The surface that the binder covered on its target, a BLUF domain-containing protein from Flavobacteriaceae, ran from several β-strands across to the C-terminal helix and tail. It was largely hydrophobic, with charged residues alongside.

Target sequence: MSYTICYFSNSTIPLEKKALEQLFTTTVHNNTQLDITGILLYESGNFFQILEGDKEALKTLYTKIKIDDRHNSIFIILDKKIEKRTFAEYKSGFSIVQNSEDLNNVERYLEASKNSLPDSEIILGLLKPFLM

Starting binder, a 93-residue helical minibinder: MEEEKEEEEEFKKVMEKMKEIVEEIFKEFMKDAKDDKERELVEEAYKEMPDLVYLLVREQNRKGEYKPVFSDPDKARQFIQMWLRIYVRRHLQ

Predicted complex (target, then binder):
């Protein structure tokens, strides 16, 4: 039994390329160490993140995210127990999504899994604004 | 039996409220659209939105610790506005 937290947020200020790359590198490293799967999408000052893993680890991480001064608004969309992770088999487990190729890959994966993974359809809908 | 009936009634109440919010936001974006291309994109996004709202509200009524954005009307409105704004901005390219 795993847990998921899914949220949208706005960036407080536009992040410079270097700061963004540092955020991505740190996020992938830390989440991998905590056995957290999912994605972090960044587009034009908006963050969309899906986190899957141990409930306590996710709740602790989210508390840190919530007080992070890089966000103006945070919209929790999913905060629930799950039987199966959506992104356990996607790439290395936790991935950054920041360009059209990344988006196409995630879309393809979710479409292929929507009949076997219960949250794939919801996640596709949430990603719709970013998809071509 | 009694819990299922209560859940169905709550689901209907939330769905009615969300439909109202989505309609208000759709009208706002149609008014603010600067040309026919933007209006077309707002209409396309509006076609997609009911299915997403249904799925998210359904998750709101599941047992457990789920606390969706849609339990707070102001946050629900802000999320839908953000979703629609991103859709239009991305597809204008």
């Amino acid at each position: 039994m795993s847990y998921t937290i899914c949220y949208f947020s706005n960036s407080t200020i536009p992040l410079e390329k270097k700061a963004l790359e540092q955020l991505f590198t740190t996020t992938v490293h830390n989440n991998t160490q905590l056995d957290i799967t999912g994605i972090l999408l960044y587009e034009s000052g908006n963050f969309f993140q899906i986190l899957e893993g141990d409930k306590e680890a996710l709740k602790t991480l989210y508390t840190k995210i919530k007080i992070d001064d890089r966000h103006n608004s945070i919209f929790i969309i999913l905060d629930k127990k799950i039987e199966k992770r959506t992104f356990a088999e996607y790439k290395s487990g936790f991935s950054i999504v920041q360009n059209s190729e990344d988006l196409n890959n995630v879309e393809r994966y979710l479409e292929a899994s929507k009949n076997s993974l219960p949250d794939s359809e919801i996640i596709l809908g949430l990603l719709k604004p970013f998809l071509m | 039996m009694e819990e299922e009936k209560e859940e169905e009634e709550e689901f209907k109440k939330v769905m009615e409220k969300m439909k109202e919010i989505v309609e208000e936001i759709f009208k706002e974006f149609m008014k603010d659209a600067k040309d026919d291309k933007e209006r077309e994109l707002v209409e396309e996004a509006y076609k997609e939105m009911p299915d997403l709202v249904y799925l998210l509200v359904r998750e709101q009524n599941r047992k457990g610790e789920y606390k969706p954005v849609f339990s707070d009307p102001d946050k629900a409105r802000q999320f839908i506005q953000m979703w629609l704004r991103i859709y239009v901005r991305r597809h204008l390219q």

All structures and binding effects were computed from modelled interfaces, not measured. The binder met the target with its second and third helices and the loop between them. Residues below are the binder's unless assigned to the target, and each mutant was compared with the parent sequence, the best design up to that point.

The first mutant was Glu59→Asp + Glu65→Ala. Glu59, in helix 2, had touched target Leu78 and Ile122 and paired with target Lys80, close to the like charge of target Asp119. Glu65, in the loop, had paired with target Lys55. The modelled interface ranked above that of the starting sequence, and both changes were carried forward. Neither new residue made a steady contact, but the binder shifted, bringing Arg58 to target Glu121 and Phe70 to target Phe75. Reduced charge repulsion may have helped, though neither change could be credited alone.

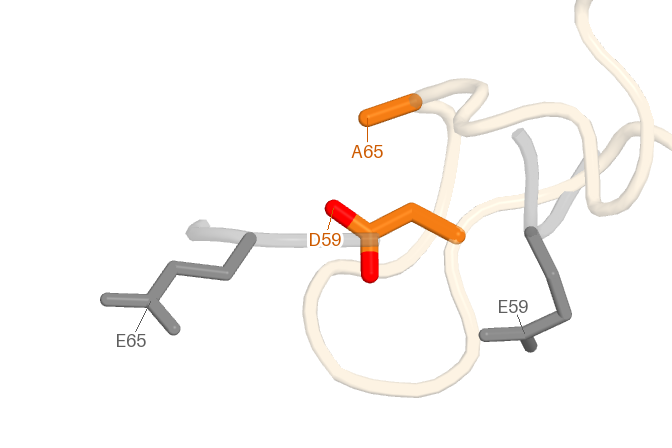
Glu59→Asp + Glu65→Ala, with the old binder laid onto the new pose, old side chains gray and new ones orange; target residues, blue in other close-ups, are too distant to appear. In every panel, a dashed line is a polar contact in that particular model; only those that persist from model to model count as bonds in the text.

Leu52→Gln + Lys75→Val altered two light contacts, from helix 2 to target Gly125 and from helix 3 to target Phe75. Owing to the pair, the complex was predicted to weaken greatly. Gln52 grazed target Met132 and Val75 grazed target Ile77, while the binder moved and Glu48 and Leu55 lost contacts. A polar group at position 52 may have unsettled helix 2, but the two effects were not separated.

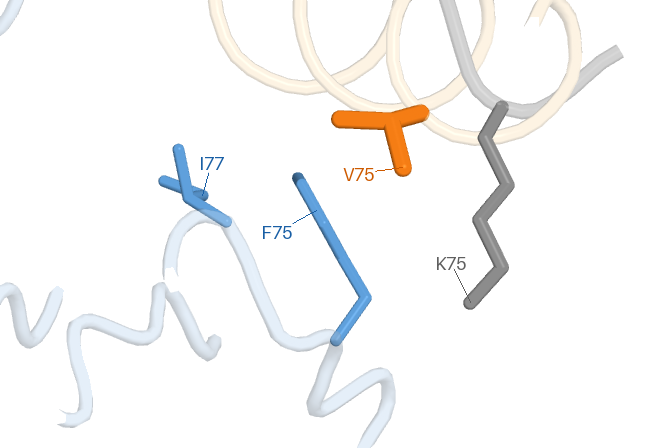
Lys75→Val with target Phe75 and Ile77.

Tyr87→Phe removed the hydroxyl from a helix 3 ring lying against target Pro129 and Met132. When it was tried, modelled binding held about steady, and the parent sequence stayed. Phenylalanine kept both contacts, suggesting that the ring did the packing and the hydroxyl added little.

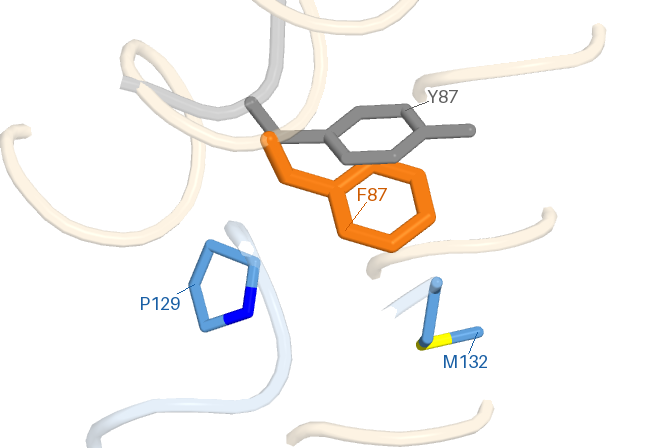
Tyr87→Phe with target Pro129 and Met132.

Arg58→Asn replaced the helix 2 residue that formed a salt bridge with target Glu121. The computed outcome was a less stable complex. The short, neutral asparagine found no lasting partner, so the missing charge pair was the likely cost.

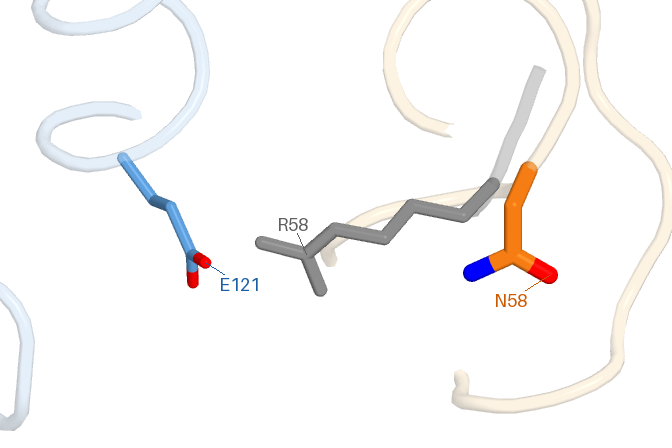
Arg58→Asn with target Glu121.

Phe79→Trp enlarged a helix 3 ring nestled among target Phe8, Phe75, Ile77 and Leu126. In this mutant, predicted recognition of the target was far poorer than in the parent sequence. Tryptophan retained only target Leu126, and Glu48, Leu55 and Phe70 also lost contacts. The indole was probably too large for this hydrophobic pocket between the target's strands and helix.

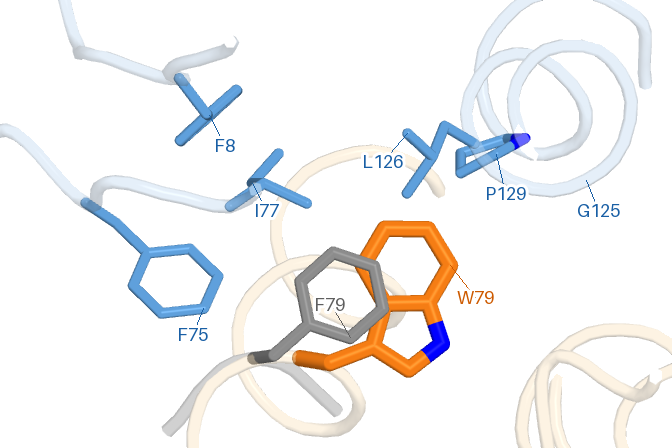
Phe79→Trp with target Phe8, Phe75, Ile77 and Leu126.

Glu48→Met + Arg58→Leu made two charged helix 2 positions hydrophobic. Glu48 had paired with target Lys128 and touched target Met132, and Arg58 had paired with target Glu121. The computed interface ranked far below that of the parent sequence. Met48 still lay against target Lys128, Leu58 had no steady partner, and the binder shifted. Nonpolar side chains apparently could not replace the salt bridges in this pose.

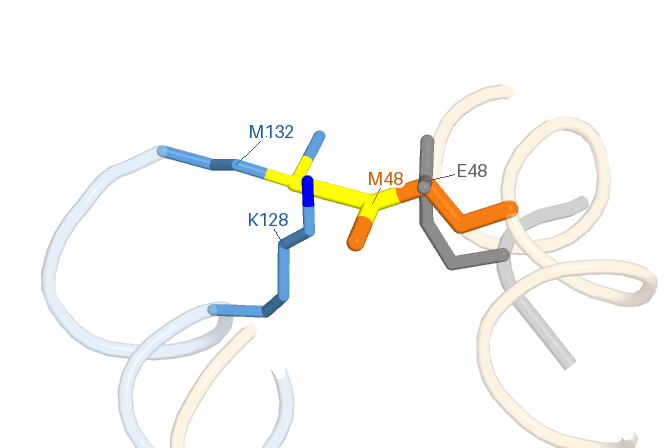
Glu48→Met with target Lys128 and Met132.

Phe79→Tyr added a hydroxyl to the ring surrounded by target Phe8, Phe75, Ile77 and Leu126. With this change, the modelled complex weakened sharply. Tyrosine hydrogen-bonded to the backbone of target Leu126 but lost target Phe8, and the Glu48 salt bridge disappeared. Taken with the tryptophan result, this suggested a pocket with little tolerance for extra size or polarity.

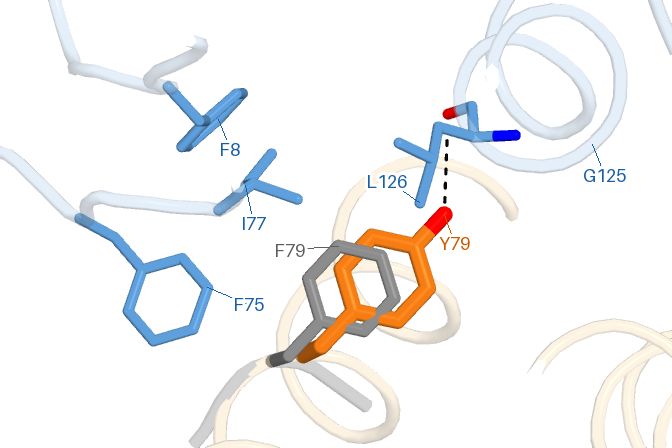
Phe79→Tyr with target Phe8, Phe75, Ile77 and Leu126.

Ile86→Trp was tried at a helix 3 position touching target Phe8, Pro129 and Phe130. Predicted binding dropped steeply. Tryptophan lay against target Glu43 and Phe130, and the displaced binder lost the Arg58 salt bridge and the hydrogen bond from Arg90 to target Pro129. The large ring probably could not sit where isoleucine had.

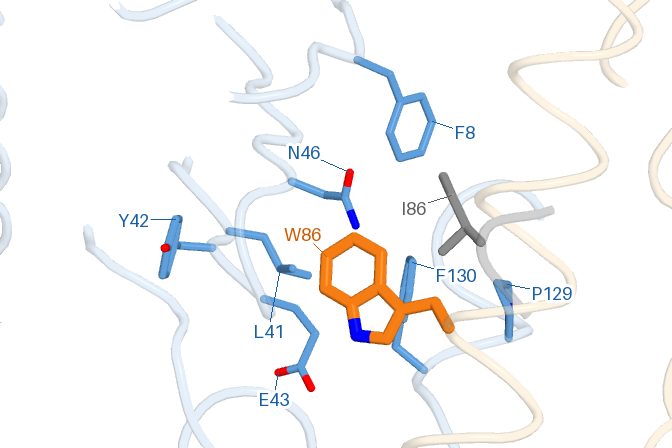
Ile86→Trp with target Phe8, Glu43, Pro129 and Phe130.

Phe70→Tyr modified a loop residue resting on target Phe75 and Ile77. The predicted result was a destabilized complex. Tyrosine kept only target Phe75, and in the altered pose helix 2 gained some packing but lost the Glu48 and Arg58 salt bridges. The hydroxyl may have been awkward to accommodate on this nonpolar patch.

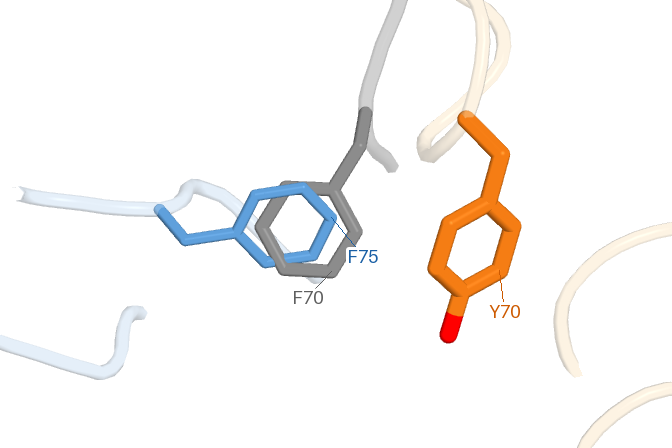
Phe70→Tyr with target Phe75, the old binder laid onto the new pose.

Gln78→Glu put a charge on a helix 3 residue touching target Phe75. Modelled recognition was about equal to that of the parent sequence, which was retained. Glutamate, similar in shape, made the same contact, and its charge seemed to matter little.

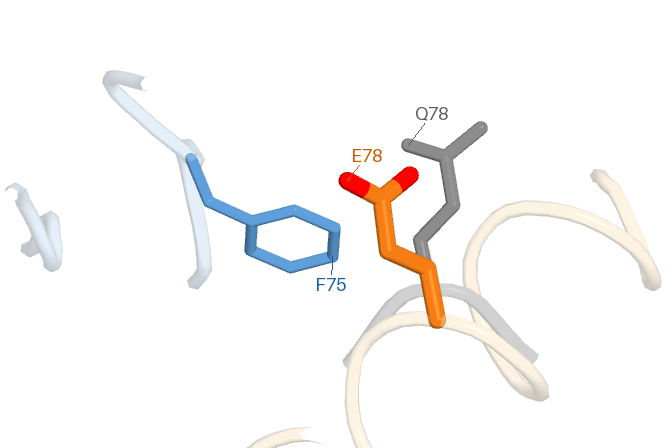
Gln78→Glu with target Phe75.

His91→Arg changed the end of helix 3, where histidine had touched target Met132 and hydrogen-bonded to its backbone. The predicted interface ranked higher, and this mutant became the parent sequence. Arginine still touched target Met132 and now bonded to the backbone of target Lys128, Pro129 and Leu131. Its long, positive side chain probably suited the carbonyls exposed where the target's helix ended. The binder also resettled: Leu52, Leu55 and Asp59 gained packing on target Leu126, Ile122 and Lys80, respectively, while the Glu48 and Arg58 salt bridges were lost.

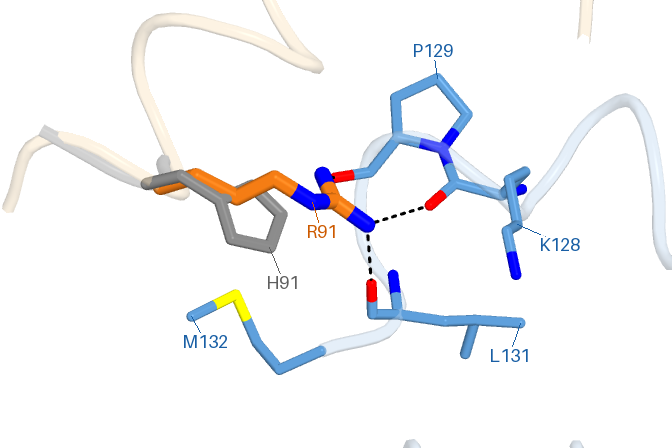
His91→Arg with target Lys128, Pro129, Leu131 and Met132, the old binder laid onto the new pose.

Gly64→Pro + Tyr66→Gln both fell in the loop, where glycine had no regular partner and tyrosine brushed target Tyr3 and Asp79. The complex was predicted to hold together much as before, and the pair was not kept. Pro64 stayed clear of the target and Gln66 leaned on target Lys80, apparently an even exchange of peripheral contacts.

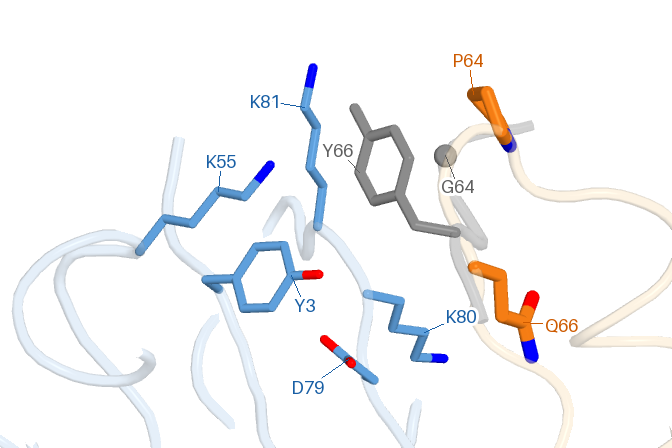
Gly64→Pro + Tyr66→Gln with target Tyr3, Asp79 and Lys80.

Gln78→Asn shortened the helix 3 side chain lying on target Phe75. Computed binding stayed roughly level, so glutamine remained. Asparagine no longer reached the target reliably, which implied that this contact contributed little.

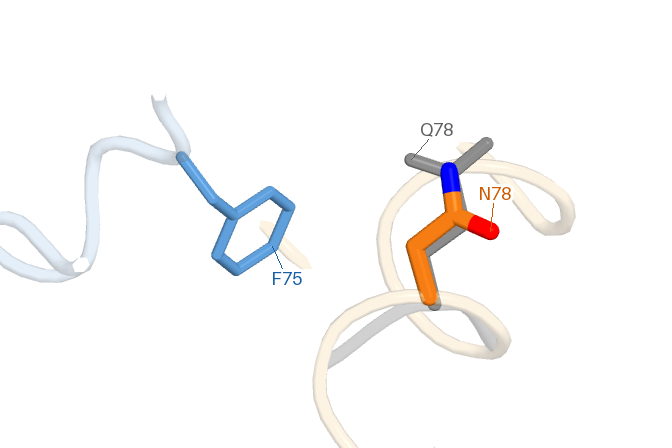
Gln78→Asn with target Phe75.

Ile86→Phe placed a ring where isoleucine met target Phe8, Pro129 and Phe130. The modelled effect was to destabilize the complex. Phenylalanine traded target Phe8 for target Asn46, and the binder shifted, regaining the Arg58 salt bridge but losing the packing of Leu52 and Asp59. As with tryptophan, aromatic bulk seemed to push the binder out of position.

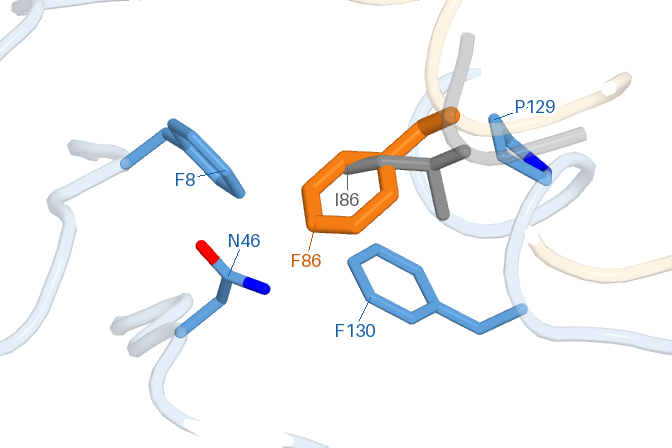
Ile86→Phe with target Phe8, Asn46, Pro129 and Phe130.

Ala65→Val enlarged a loop residue with no consistent target contact. Expected recognition about matched that of the parent sequence, and alanine stayed. Valine only skimmed target Asp79 and Lys80, probably burying too little surface to matter.

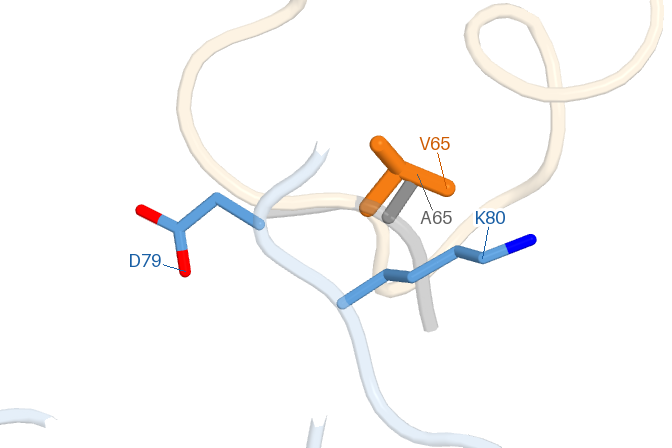
Ala65→Val with target Asp79 and Lys80.

Leu52→Gly removed the helix 2 side chain covering target Gly125 and Leu126. The modelled interface ranked far below that of the parent sequence. Glycine made no steady contact, the binder moved, and Leu55 and Asp59 lost their packing. Leucine had probably filled the space over the target's glycine, and a flexible replacement may also have loosened helix 2.

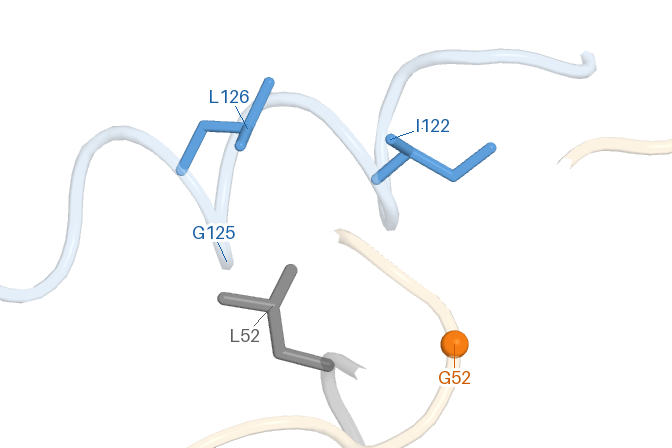
Leu52→Gly with target Ile122, Gly125 and Leu126.

Val69→Leu lengthened a loop residue in light contact with target Ile76 and Ile77. Owing to this change, the predicted complex became much weaker. Leucine grazed target Leu78, and the shifted binder gained packing at Phe70 while losing it at Leu55 and Asp59. The faint local contacts did not explain so large an effect, though valine may have helped shape the loop.

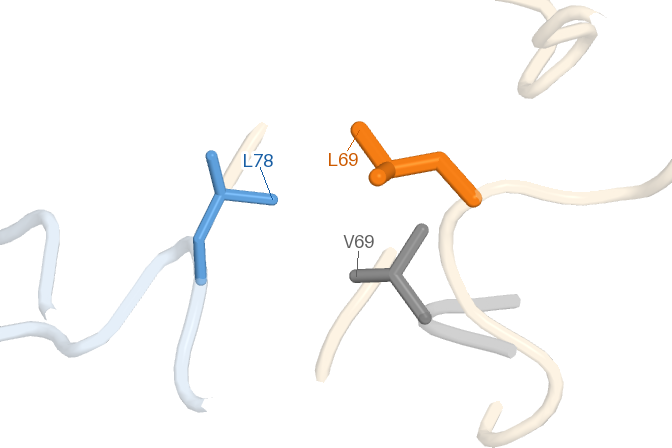
Val69→Leu with target Leu78, the old binder laid onto the new pose.

Tyr66→His was tried at the loop position that brushed target Tyr3 and Asp79. Predicted binding rose, and the change entered the parent sequence. Histidine packed against target Asp79 and hydrogen-bonded to it. The smaller ring probably placed a donor well for that acidic residue, a bond that neither tyrosine nor the earlier glutamine had made.

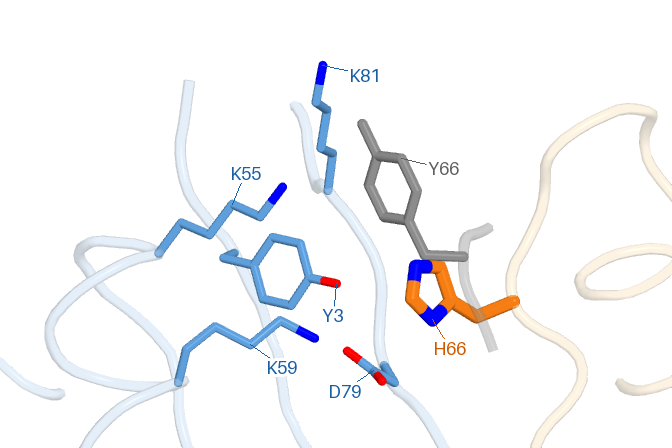
Tyr66→His with target Tyr3, Lys55, Lys59, Asp79 and Lys81.

Leu55→Ile + Ile86→Phe involved both contacting helices. Leu55 had rested on target Glu121 and Ile122, and Ile86 on target Phe8, Pro129 and Phe130. The computed outcome was a less stable complex. Both positions kept their partners and Phe86 added target Asn46, but Leu52 lost target Leu126. Phenylalanine had already been unfavorable alone, so it could account for the decline, leaving the effect of Ile55 unresolved.

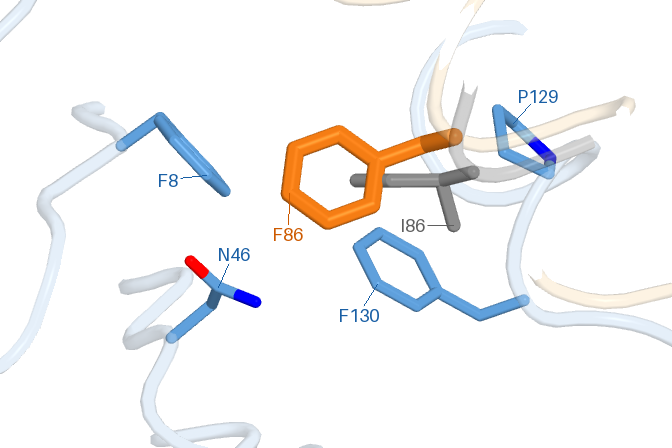
Ile86→Phe with target Phe8, Asn46, Pro129 and Phe130.

The best design overall carried Glu59→Asp + Glu65→Ala + Tyr66→His + His91→Arg. Its interface was modelled with confidence, and its predicted binding was far better than that of the starting binder.

Final sequence: MEEEKEEEEEFKKVMEKMKEIVEEIFKEFMKDAKDDKERELVEEAYKEMPDLVYLLVRDQNRKGAHKPVFSDPDKARQFIQMWLRIYVRRRLQ

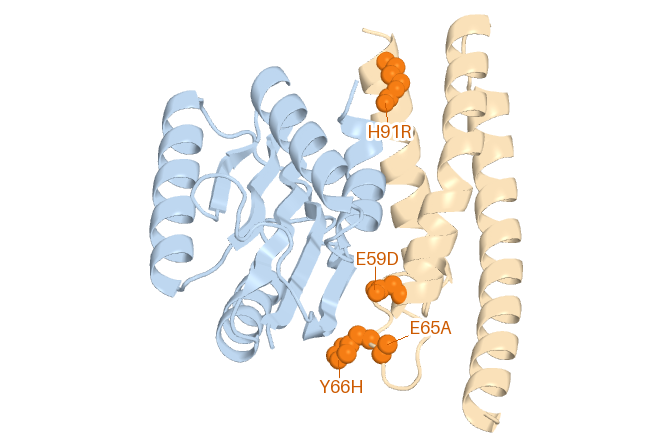
The whole final complex, with the target pale blue, the binder pale orange and the side chains that differ from the start shown as orange spheres.

Taken together, the predictions favored a closely fitted hydrophobic center. Phe79 belonged against target Phe75, Ile77 and Leu126, the compact aliphatic Ile86 against target Phe8, Pro129 and Phe130, and Leu52 over target Gly125 and Leu126. Leu55, Met82, Trp83 and an aromatic ring at position 87 completed the packing, although Met82 and Trp83 were never varied.

Around that center, the predictions favored well-placed hydrogen-bond donors: arginine at 91 for the backbone at the end of the target's helix, and histidine at 66 for target Asp79. Asp59 and Ala65 were favored as a pair. In the final model Asp59 formed a salt bridge with target Lys80, as Arg89 and Arg90 did with target Glu43. Positions 65 and 78 tolerated alternatives.

The changes to avoid, by these predictions, were larger or more polar rings at 79, aromatics at 86, loss of the leucine at 52, leucine at 69 and tyrosine at 70. Removing the helix 2 charges was also costly while they were paired with the target. Many of these unfavorable mutants gained a contact but disturbed others some distance away, so the favored side chains were those that fitted their own site while keeping both helices seated.